# Antibody mutations against muconolactone Delta-isomerase

Target, muconolactone Delta-isomerase from Actinomycetes: MEFLVRTENRLPADTPGQTRDQLRKAERERAMELRADGVLKRLWRVPGRNATIGLYEAEDPAALHDALTSLPMWPWMDVTVEPLATHPQER

Starting antibody Fv, with heavy (HC) and light (LC) chains each numbered sequentially: VH: QVQLVQSGAEVKKPGSSVKVSCKASGYTFTDDYIHWVRQAPGQGLEWMGEIDPEDGYADYNQRFKGRVTITADESTSTAYMELSSLRSEDTAVYYCARLYYRGPPRIDIWGQGTLVTVSS VL: DIVMTQTPLSLSVTPGQPASISCRSSQSLASEGGKNYFHWYLQKPGQSPQLLIYEASKRASGVPDRFSGSGSGTDFTLKISRVEAEDVGVYYCMQIKRLPNTFGQGTKLEIK

Here is the predicted structure of the unmutated complex.
């Protein structure tokens, strides 16, 4: 199944720079793993917001949840998920 | 065609700085990371650092101890690597390379290299 | 830092004969899903490095099928089934699992 996932980053603005940099590095490394495994297919930034849209592929909603909660930024992410189905015009 | 085109060779004195440019074409510059790798004469490849051109965040190999600065200019699709406090052992060919990040991650395209010679 | 150790460092091969190059990492390069953050590069004389094999076993576009990669975790092998004159150069393994990214020392392939 494919899922369109919207994520807003709520990391506190007063987070120490070293902590923010460590989290960013850890997030990059985990996202690279999800890409290598085909779970994370594409990311987009949303212009004008501290937000990201991701295209994920997972077997079911539980597998998607496991992937999202494995991201180091998870405690500060506001997430919305839209499950996708193949449109008849794409078949 | 995806290409990375680097600035020309430079001769520098010890203690000075060098700034190498890397102009990307044939893809959306902000979609993928730019890495910098150097090769001293007759030696292997040494990773220097990377940049995400989307937000300008760079990571560095600690062995350079803050002598390296990597930047990106989105408007010209160009990444830069600046190495300061040059020493003779910094004589090398400096490469930029693209980390393809829109699928399975891999460094797939390399610039032609820039020879930097440090001599007194 | 993840140390990448190549063997041999130099290889001299008669044209048409096979060649094999090994690379060992100090830490596992496997993802949770079993993909390897491991690549092979060829640097031909006077040229930039070029990608040969990614994810340990996948050939890059335009790479002849006489090149094959295998292995997982910490032990990886590049094989050339029949060496040709155009295959001369230095072969590097690389890991991208952890920063700093690191390369093996290189293996120089020469024709006898």
């Amino acid at each position: 199944m494919e899922f369109l996932v919207r994520t807003e980053n709520r990391l506190p603005a007063d987070t120490p720079g070293q902590t923010r940099d460590q989290l960013r590095k850890a997030e990059r490394e985990r996202a690279m793993e999800l890409r290598a495994d085909g779970v994370l297919k594409r990311l987009w930034r949303v212009p004008g917001r501290n937000a990201t849209i991701g295209l994920y592929e997972a077997e079911d909603p539980a597998a998607l949840h496991d992937a999202l909660t494995s991201l180091p930024m998870w405690p500060w992410m506001d997430v919305t998920v839209e499950p996708l189905a193949t449109h008849p015009q794409e078949r | 065609q995806v290409q990375l085109v680097q600035s020309g060779a430079e001769v520098k004195k010890p203690g000075s700085s060098v700034k190498v440019s890397c102009k990307a074409s044939g893809y959306t510059f902000t979609d993928d990371y730019i890495h910098w790798v150097r090769q001293a004469p007759g030696q292997g490849l040494e990773w220097m650092g990377e940049i995400d051109p989307e937000d300008g965040y760079a990571d560095y190999n600690q062995r350079f101890k803050g002598r390296v600065t990597i930047t990106a200019d989105e408007s010209t699709s160009t990444a830069y690597m600046e190495l300061s406090s040059l020493r003779s052992e910094d004589t090398a060919v400096y490469y930029c390379a693209r980390l393809y990040y829109r699928g399975p991650p891999r460094i797939d395209i390399w610039g032609q290299g820039t020879l930097v010679t440090v001599s007194s | 830092d993840i140390v990448m150790t190549q063997t041999p460092l130099s290889l001299s091969v008669t044209p048409g004969q096979p060649a094999s190059i090994s690379c060992r990492s100090s830490q596992s390069l496997a993802s949770e899903g079993g993909k390897n953050y491991f690549h092979w590069y060829l640097q031909k004389p006077g040229q930039s490095p070029q990608l040969l094999i990614y994810e340990a076993s996948k050939r890059a576009s335009g790479v002849p099928d006489r090149f094959s990669g295998s292995g997982s975790g910490t032990d990886f092998t590049l094989k050339i089934s029949r060496v040709e004159a155009e295959d001369v150069g230095v072969y590097y393994c690389m890991q991208i699992k952890r920063l700093p990214n690191t390369f093996g020392q290189g293996t120089k392939l020469e024709i006898k």

All structures and binding effects here are computed, and only experiments could confirm them.

## Round 1

Problem: Would LC Y37R with LC L99Q give a better binder than the starting sequence?

Solution: No, a worse one is predicted. LC Y37 lies against target M32, E33 and A36, and LC L99 against target K25. Polar replacements may spoil that packing, but the variant cannot be placed reliably.

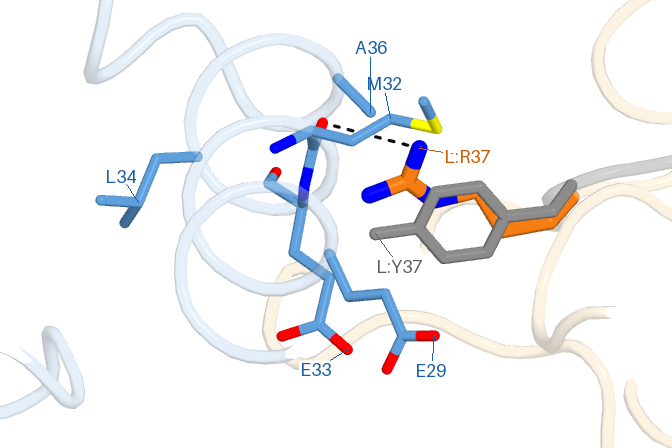
LC Y37R near target M32, E33 and A36, with the old side chain gray, the new one orange and target residues blue. Throughout, dashed lines are the polar contacts of just the one model drawn; the text counts only contacts that most of the models share.

## Round 2

Problem: Does LC S31T, in CDR-L1, weaken or strengthen the association?

Solution: It greatly strengthens the predicted association, and this variant becomes the parent sequence. Threonine keeps serine's hydrogen bond to target D37 and adds packing against target E33, plausibly through its extra methyl group, although some packing elsewhere is lost.

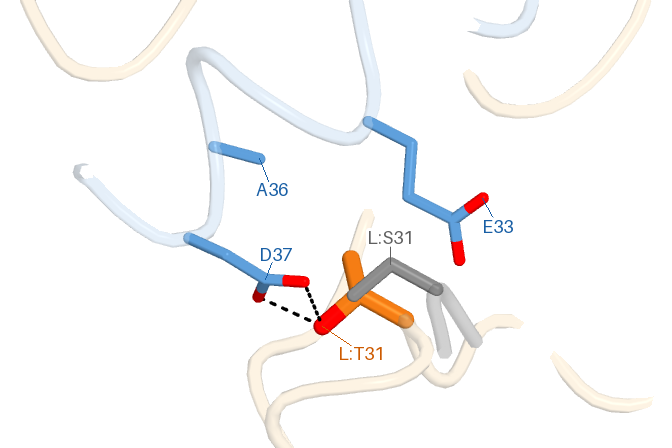
LC S31T with target E33, A36 and D37.

## Round 3

Problem: Is HC E50Q, in CDR-H2, harmful or helpful to the complex?

Solution: Very harmful, by prediction. The glutamate forms a salt bridge with target R28. Glutamine is similar in size but neutral, so charge probably matters here, though the variant's own contacts are uncertain.

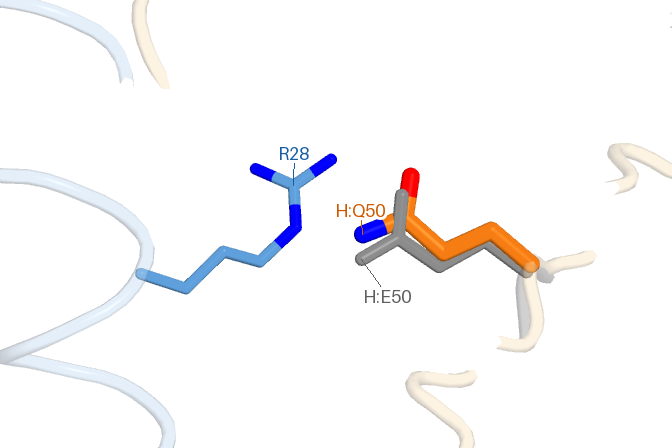
HC E50Q overlaid on the parent pose, beside target R28.

## Round 4

Problem: Is binding impaired by HC P105A, in CDR-H3?

Solution: Yes, predicted binding is impaired. Proline rests against target M32, R35 and A36, while alanine reaches only the methionine and seems too small for this patch.

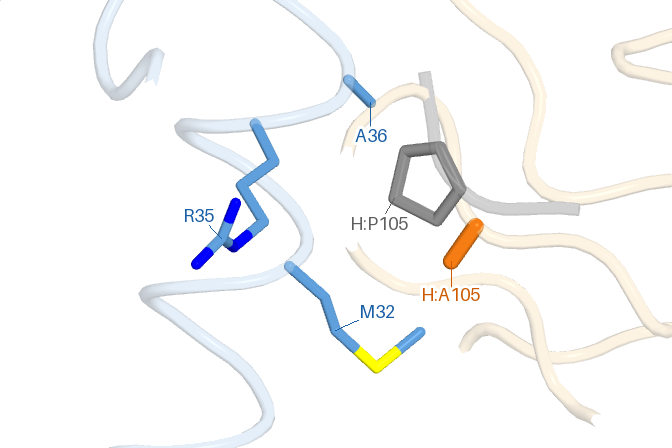
HC P105A with target M32, R35 and A36.

## Round 5

Problem: Are LC E32W and LC K35F bad news for binding?

Solution: Yes, predicted binding suffers badly. These CDR-L1 mutations replace a glutamate paired with target R30 and a lysine grazing target A36 and D37. No dependable pose emerges; lost charge or aromatic bulk could be responsible.

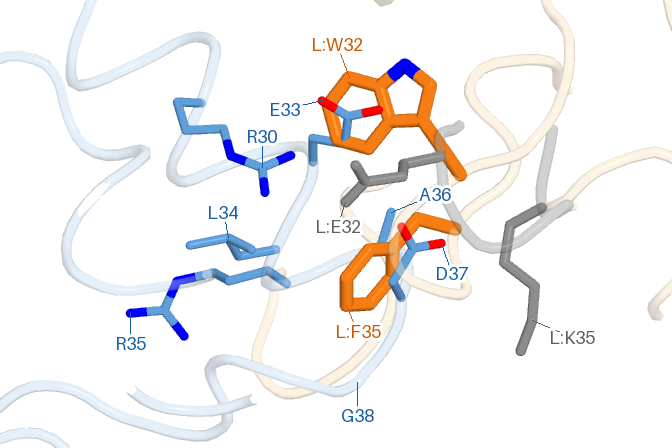
LC E32W and LC K35F overlaid on the parent pose, near target R30, A36 and D37.

## Round 6

Problem: Would HC H35P with LC R98Y make a better binder?

Solution: No, a worse one is expected. In CDR-L3, LC R98 loses its salt bridge to target E29, and neither new residue holds a steady contact. HC H35 only brushes target R28, but proline could distort the backbone, so either mutation may contribute.

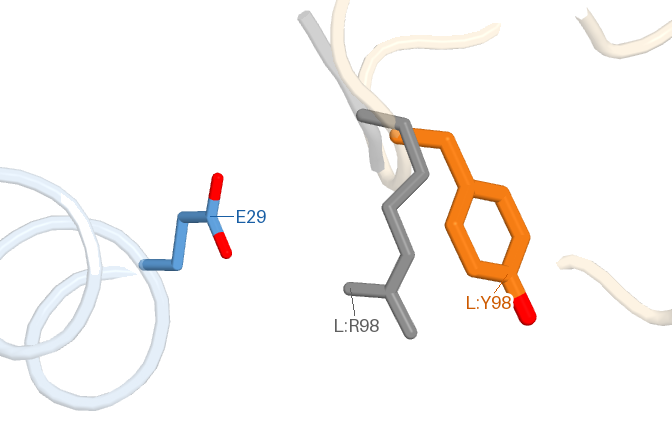
LC R98Y with target E29.

## Round 7

Problem: Do LC E32K and LC R98F weaken or strengthen the association?

Solution: They sharply weaken it in the model. Lysine puts a positive charge beside target R30, where glutamate made a salt bridge, and phenylalanine gives up the bridge to target E29. Disrupting both pairs likely explains the large drop.

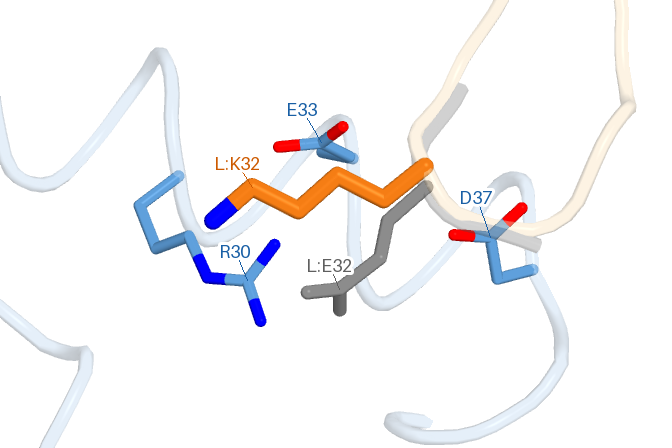
LC E32K with target R30, E33 and D37.

## Round 8

Problem: Is LC E32T alone harmful or helpful?

Solution: It is predicted to be harmful. Threonine keeps the backbone hydrogen bond to target E33 and packs against that residue, but this apparently cannot repay the lost salt bridge to target R30.

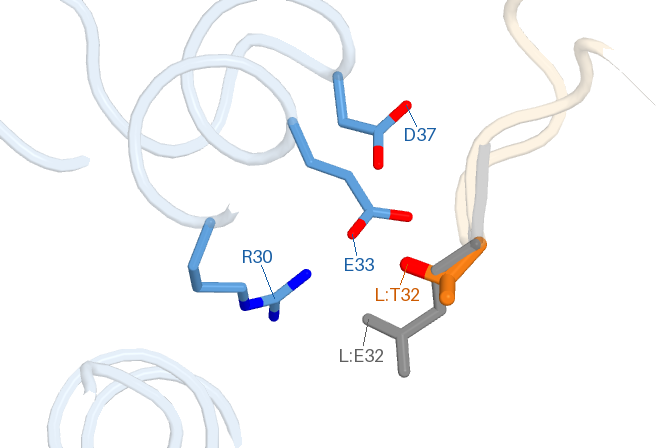
LC E32T with target R30, E33 and D37.

## Round 9

Problem: Is binding impaired by HC E54S with LC Y37L?

Solution: Not at all; predicted binding improves, and both enter the parent sequence. Serine gives up a salt bridge to target R45. Leucine loses tyrosine's hydrogen bond to the target E33 backbone but packs against target E33 and A36. Elsewhere, HC Y57 gains a hydrogen bond to target D21. The interface may settle more snugly, though neither mutation can be credited alone.

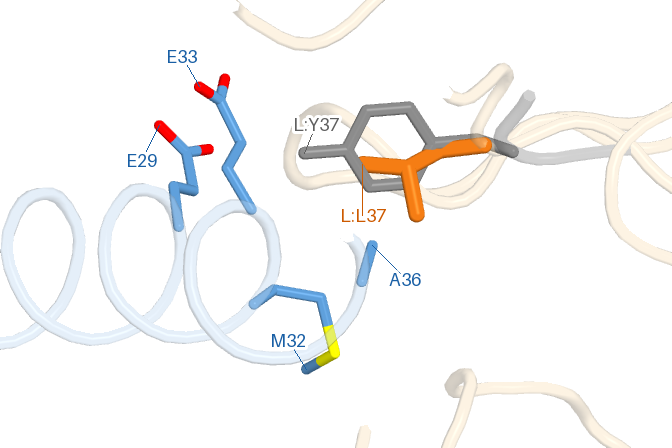
LC Y37L with target M32, E33 and A36.

## Round 10

Problem: Is HC P105W bad news for binding?

Solution: Yes, computed binding suffers. Tryptophan keeps contact with target M32 and R35 but loses target A36, while HC L99 and HC Y101 come away from the methionine. The large ring probably crowds its neighbors.

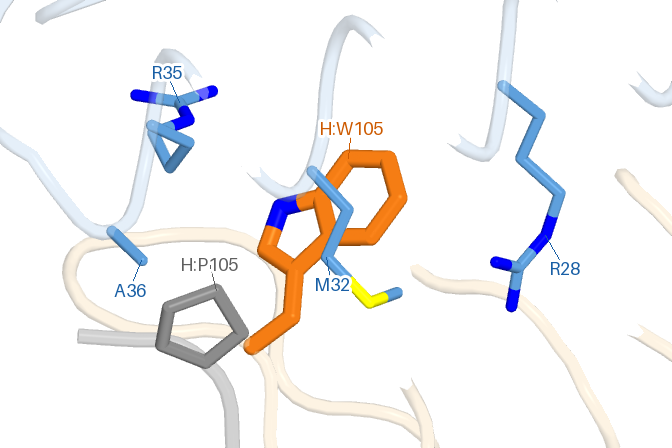
HC P105W with target M32, R35 and A36.

## Round 11

Problem: Would HC S54D with HC Y101R improve on the parent sequence?

Solution: No, predicted binding is about equal, so neither is kept. Aspartate restores a salt bridge to target R45, while arginine loses tyrosine's packing against target M32 and brings like charge near target R35. The effects may cancel.

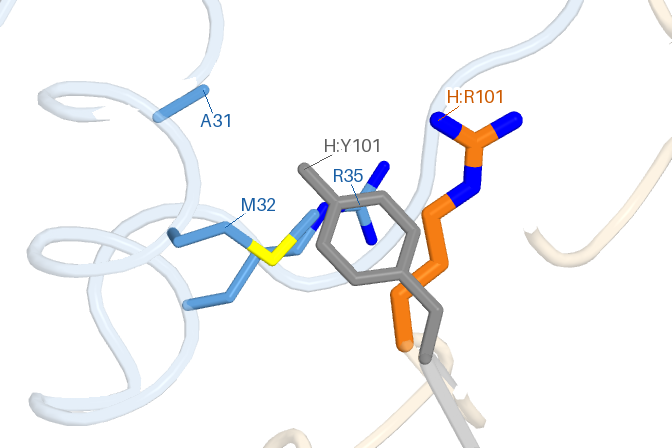
HC Y101R with target A31, M32 and R35.

## Round 12

Problem: Do HC Y101L and LC E55L weaken or strengthen the association?

Solution: They strengthen it in the model, and both join the parent sequence. HC L101 keeps tyrosine's packing against target M32 and R35 and its backbone hydrogen bond to the latter. LC position 55, in CDR-L2, only skims target A36 either way. HC D52, HC S54 and HC D55 gain contacts with target R45, so the pair's benefit may be indirect.

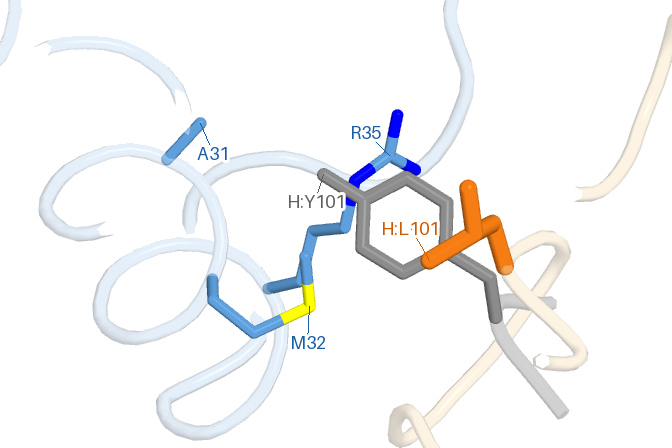
HC Y101L with target A31, M32 and R35.

## Round 13

Problem: Is HC L101Y with LC E32S harmful or helpful?

Solution: Harmful, according to the prediction. Tyrosine makes the same contacts as leucine, whereas serine loses the salt bridge to target R30. That loss is the likelier cause, echoing round 8, but it is not isolated here.

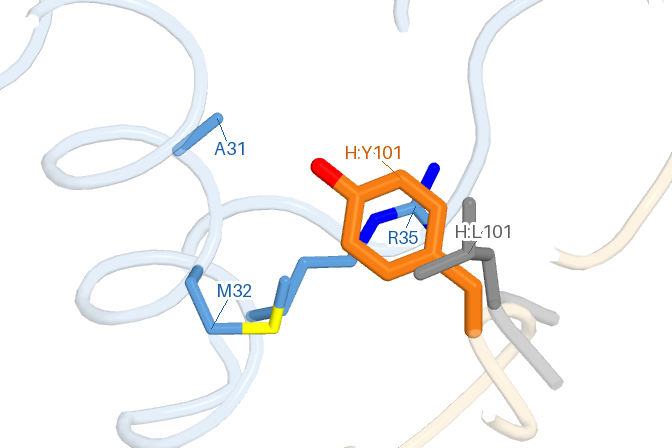
HC L101Y with target A31, M32 and R35.

## Round 14

Problem: Is binding impaired by HC Y57D, in CDR-H2?

Solution: No, predicted binding is preserved, though the mutation is not kept. Aspartate still lies against target R24 but loses tyrosine's hydrogen bond and packing with target D21, suggesting those contacts are dispensable.

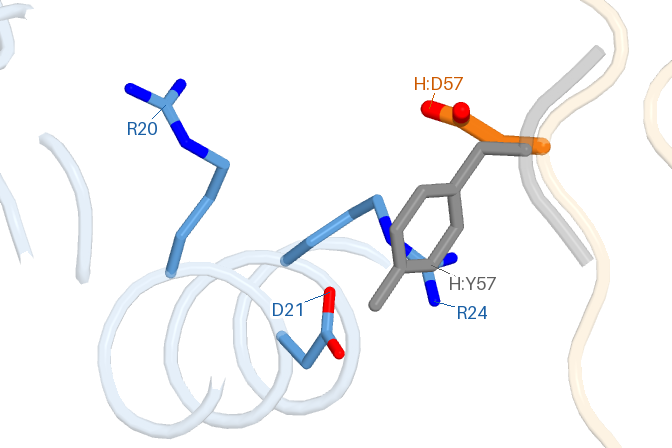
HC Y57D with target R20, D21 and R24.

## Round 15

Problem: Are LC T31R and LC G33R bad news for binding?

Solution: Yes, binding is expected to suffer. Both positions lose their hydrogen bonds to target D37. LC R31 gains a salt bridge to target E33 but sits against the like-charged target R30, which loses its bridge to LC E32. The losses seem to outweigh the gain.

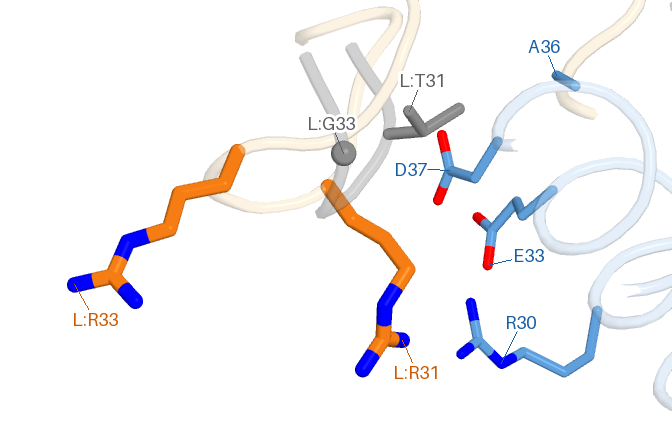
LC T31R and LC G33R with target R30, E33 and D37.

## Round 16

Problem: Would HC R102M, in CDR-H3, give a better binder?

Solution: No, an equivalent one is predicted, and the parent sequence stays. Both side chains rest against target R42, so arginine's charge appears unnecessary here.

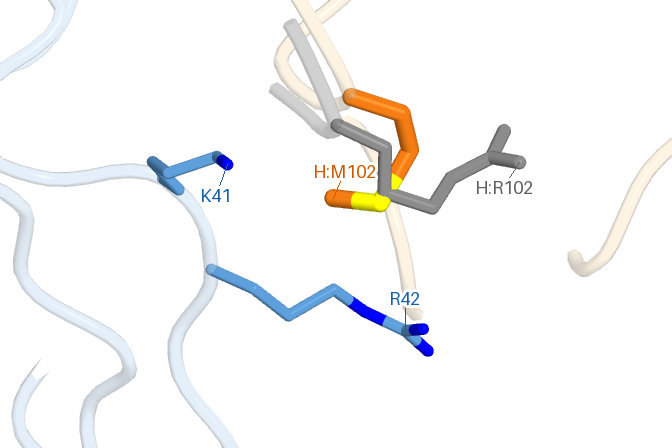
HC R102M with target K41 and R42.

## Round 17

Problem: Do HC P105I and LC R98F weaken or strengthen the association?

Solution: They weaken the modelled association. Isoleucine covers the same target residues as proline, but phenylalanine forfeits salt bridges to target E29 and E33. That is the likelier cost, even though LC K97 picks up a bridge to target E33.

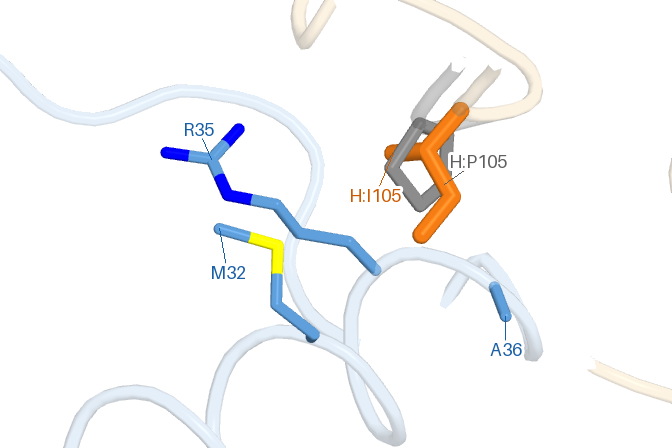
HC P105I with target M32, R35 and A36.

## Round 18

Problem: Is HC R102E with LC E32T harmful or helpful?

Solution: Neither; the prediction is roughly neutral, and the pair is not kept. Contact with target R42 and the salt bridge to target R30 both disappear. Since LC E32T alone hurts in an earlier parent sequence, HC R102E may compensate, but the contacts do not show how.

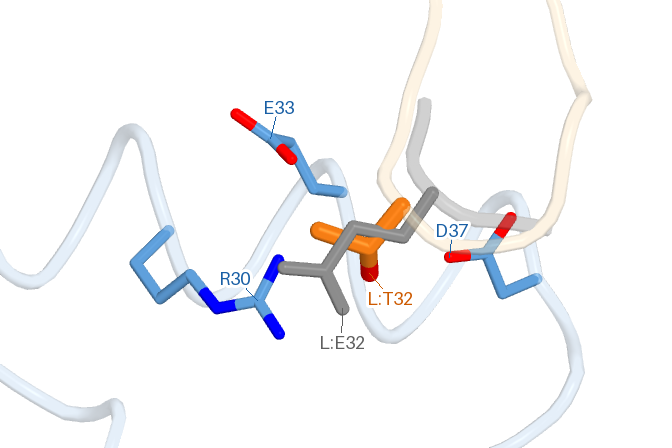
LC E32T with target R30, E33 and D37.

## What the predictions favor

The best design, from round 12, carries HC E54S, HC Y101L, LC S31T, LC Y37L and LC E55L, and is predicted to bind far better than the start.

Its sequence: VH: QVQLVQSGAEVKKPGSSVKVSCKASGYTFTDDYIHWVRQAPGQGLEWMGEIDPSDGYADYNQRFKGRVTITADESTSTAYMELSSLRSEDTAVYYCARLYLRGPPRIDIWGQGTLVTVSS VL: DIVMTQTPLSLSVTPGQPASISCRSSQSLATEGGKNLFHWYLQKPGQSPQLLIYLASKRASGVPDRFSGSGSGTDFTLKISRVEAEDVGVYYCMQIKRLPNTFGQGTKLEIK

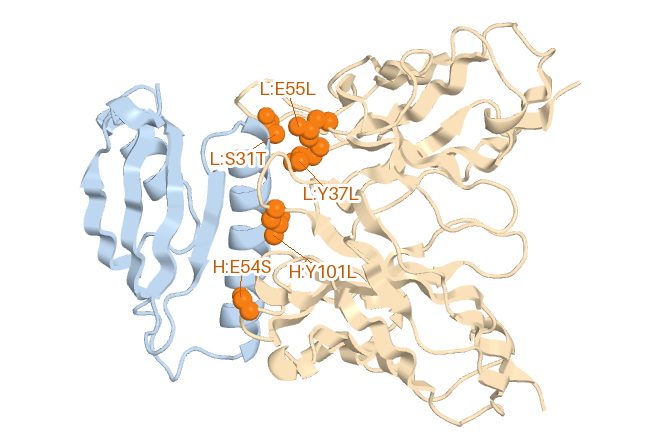
The final complex, with the target pale blue, the binder pale orange and side chains that differ from the start as orange spheres.

On this charged, largely helical site, the predictions favor complementary charges: glutamate at HC 50 for target R28, arginine at LC 98 for target E29 and E33, and usually glutamate at LC 32 for target R30. The evidence for LC 98 comes only from paired mutations. HC D52 and HC D55 also pair with target R45 in the final model.

Around target M32 through D37, moderately sized side chains are favored: threonine at LC 31 to pack and hydrogen bond, proline at HC 105, and leucines at LC 37 and HC 101, each leucine introduced alongside another mutation. HC 57 and HC 102 appear more tolerant.

The predictions argue against neutralizing HC E50, placing positive charge beside target R30, putting a tiny or very bulky residue at HC 105, and loading LC 31 to 35 with arginines or aromatic rings.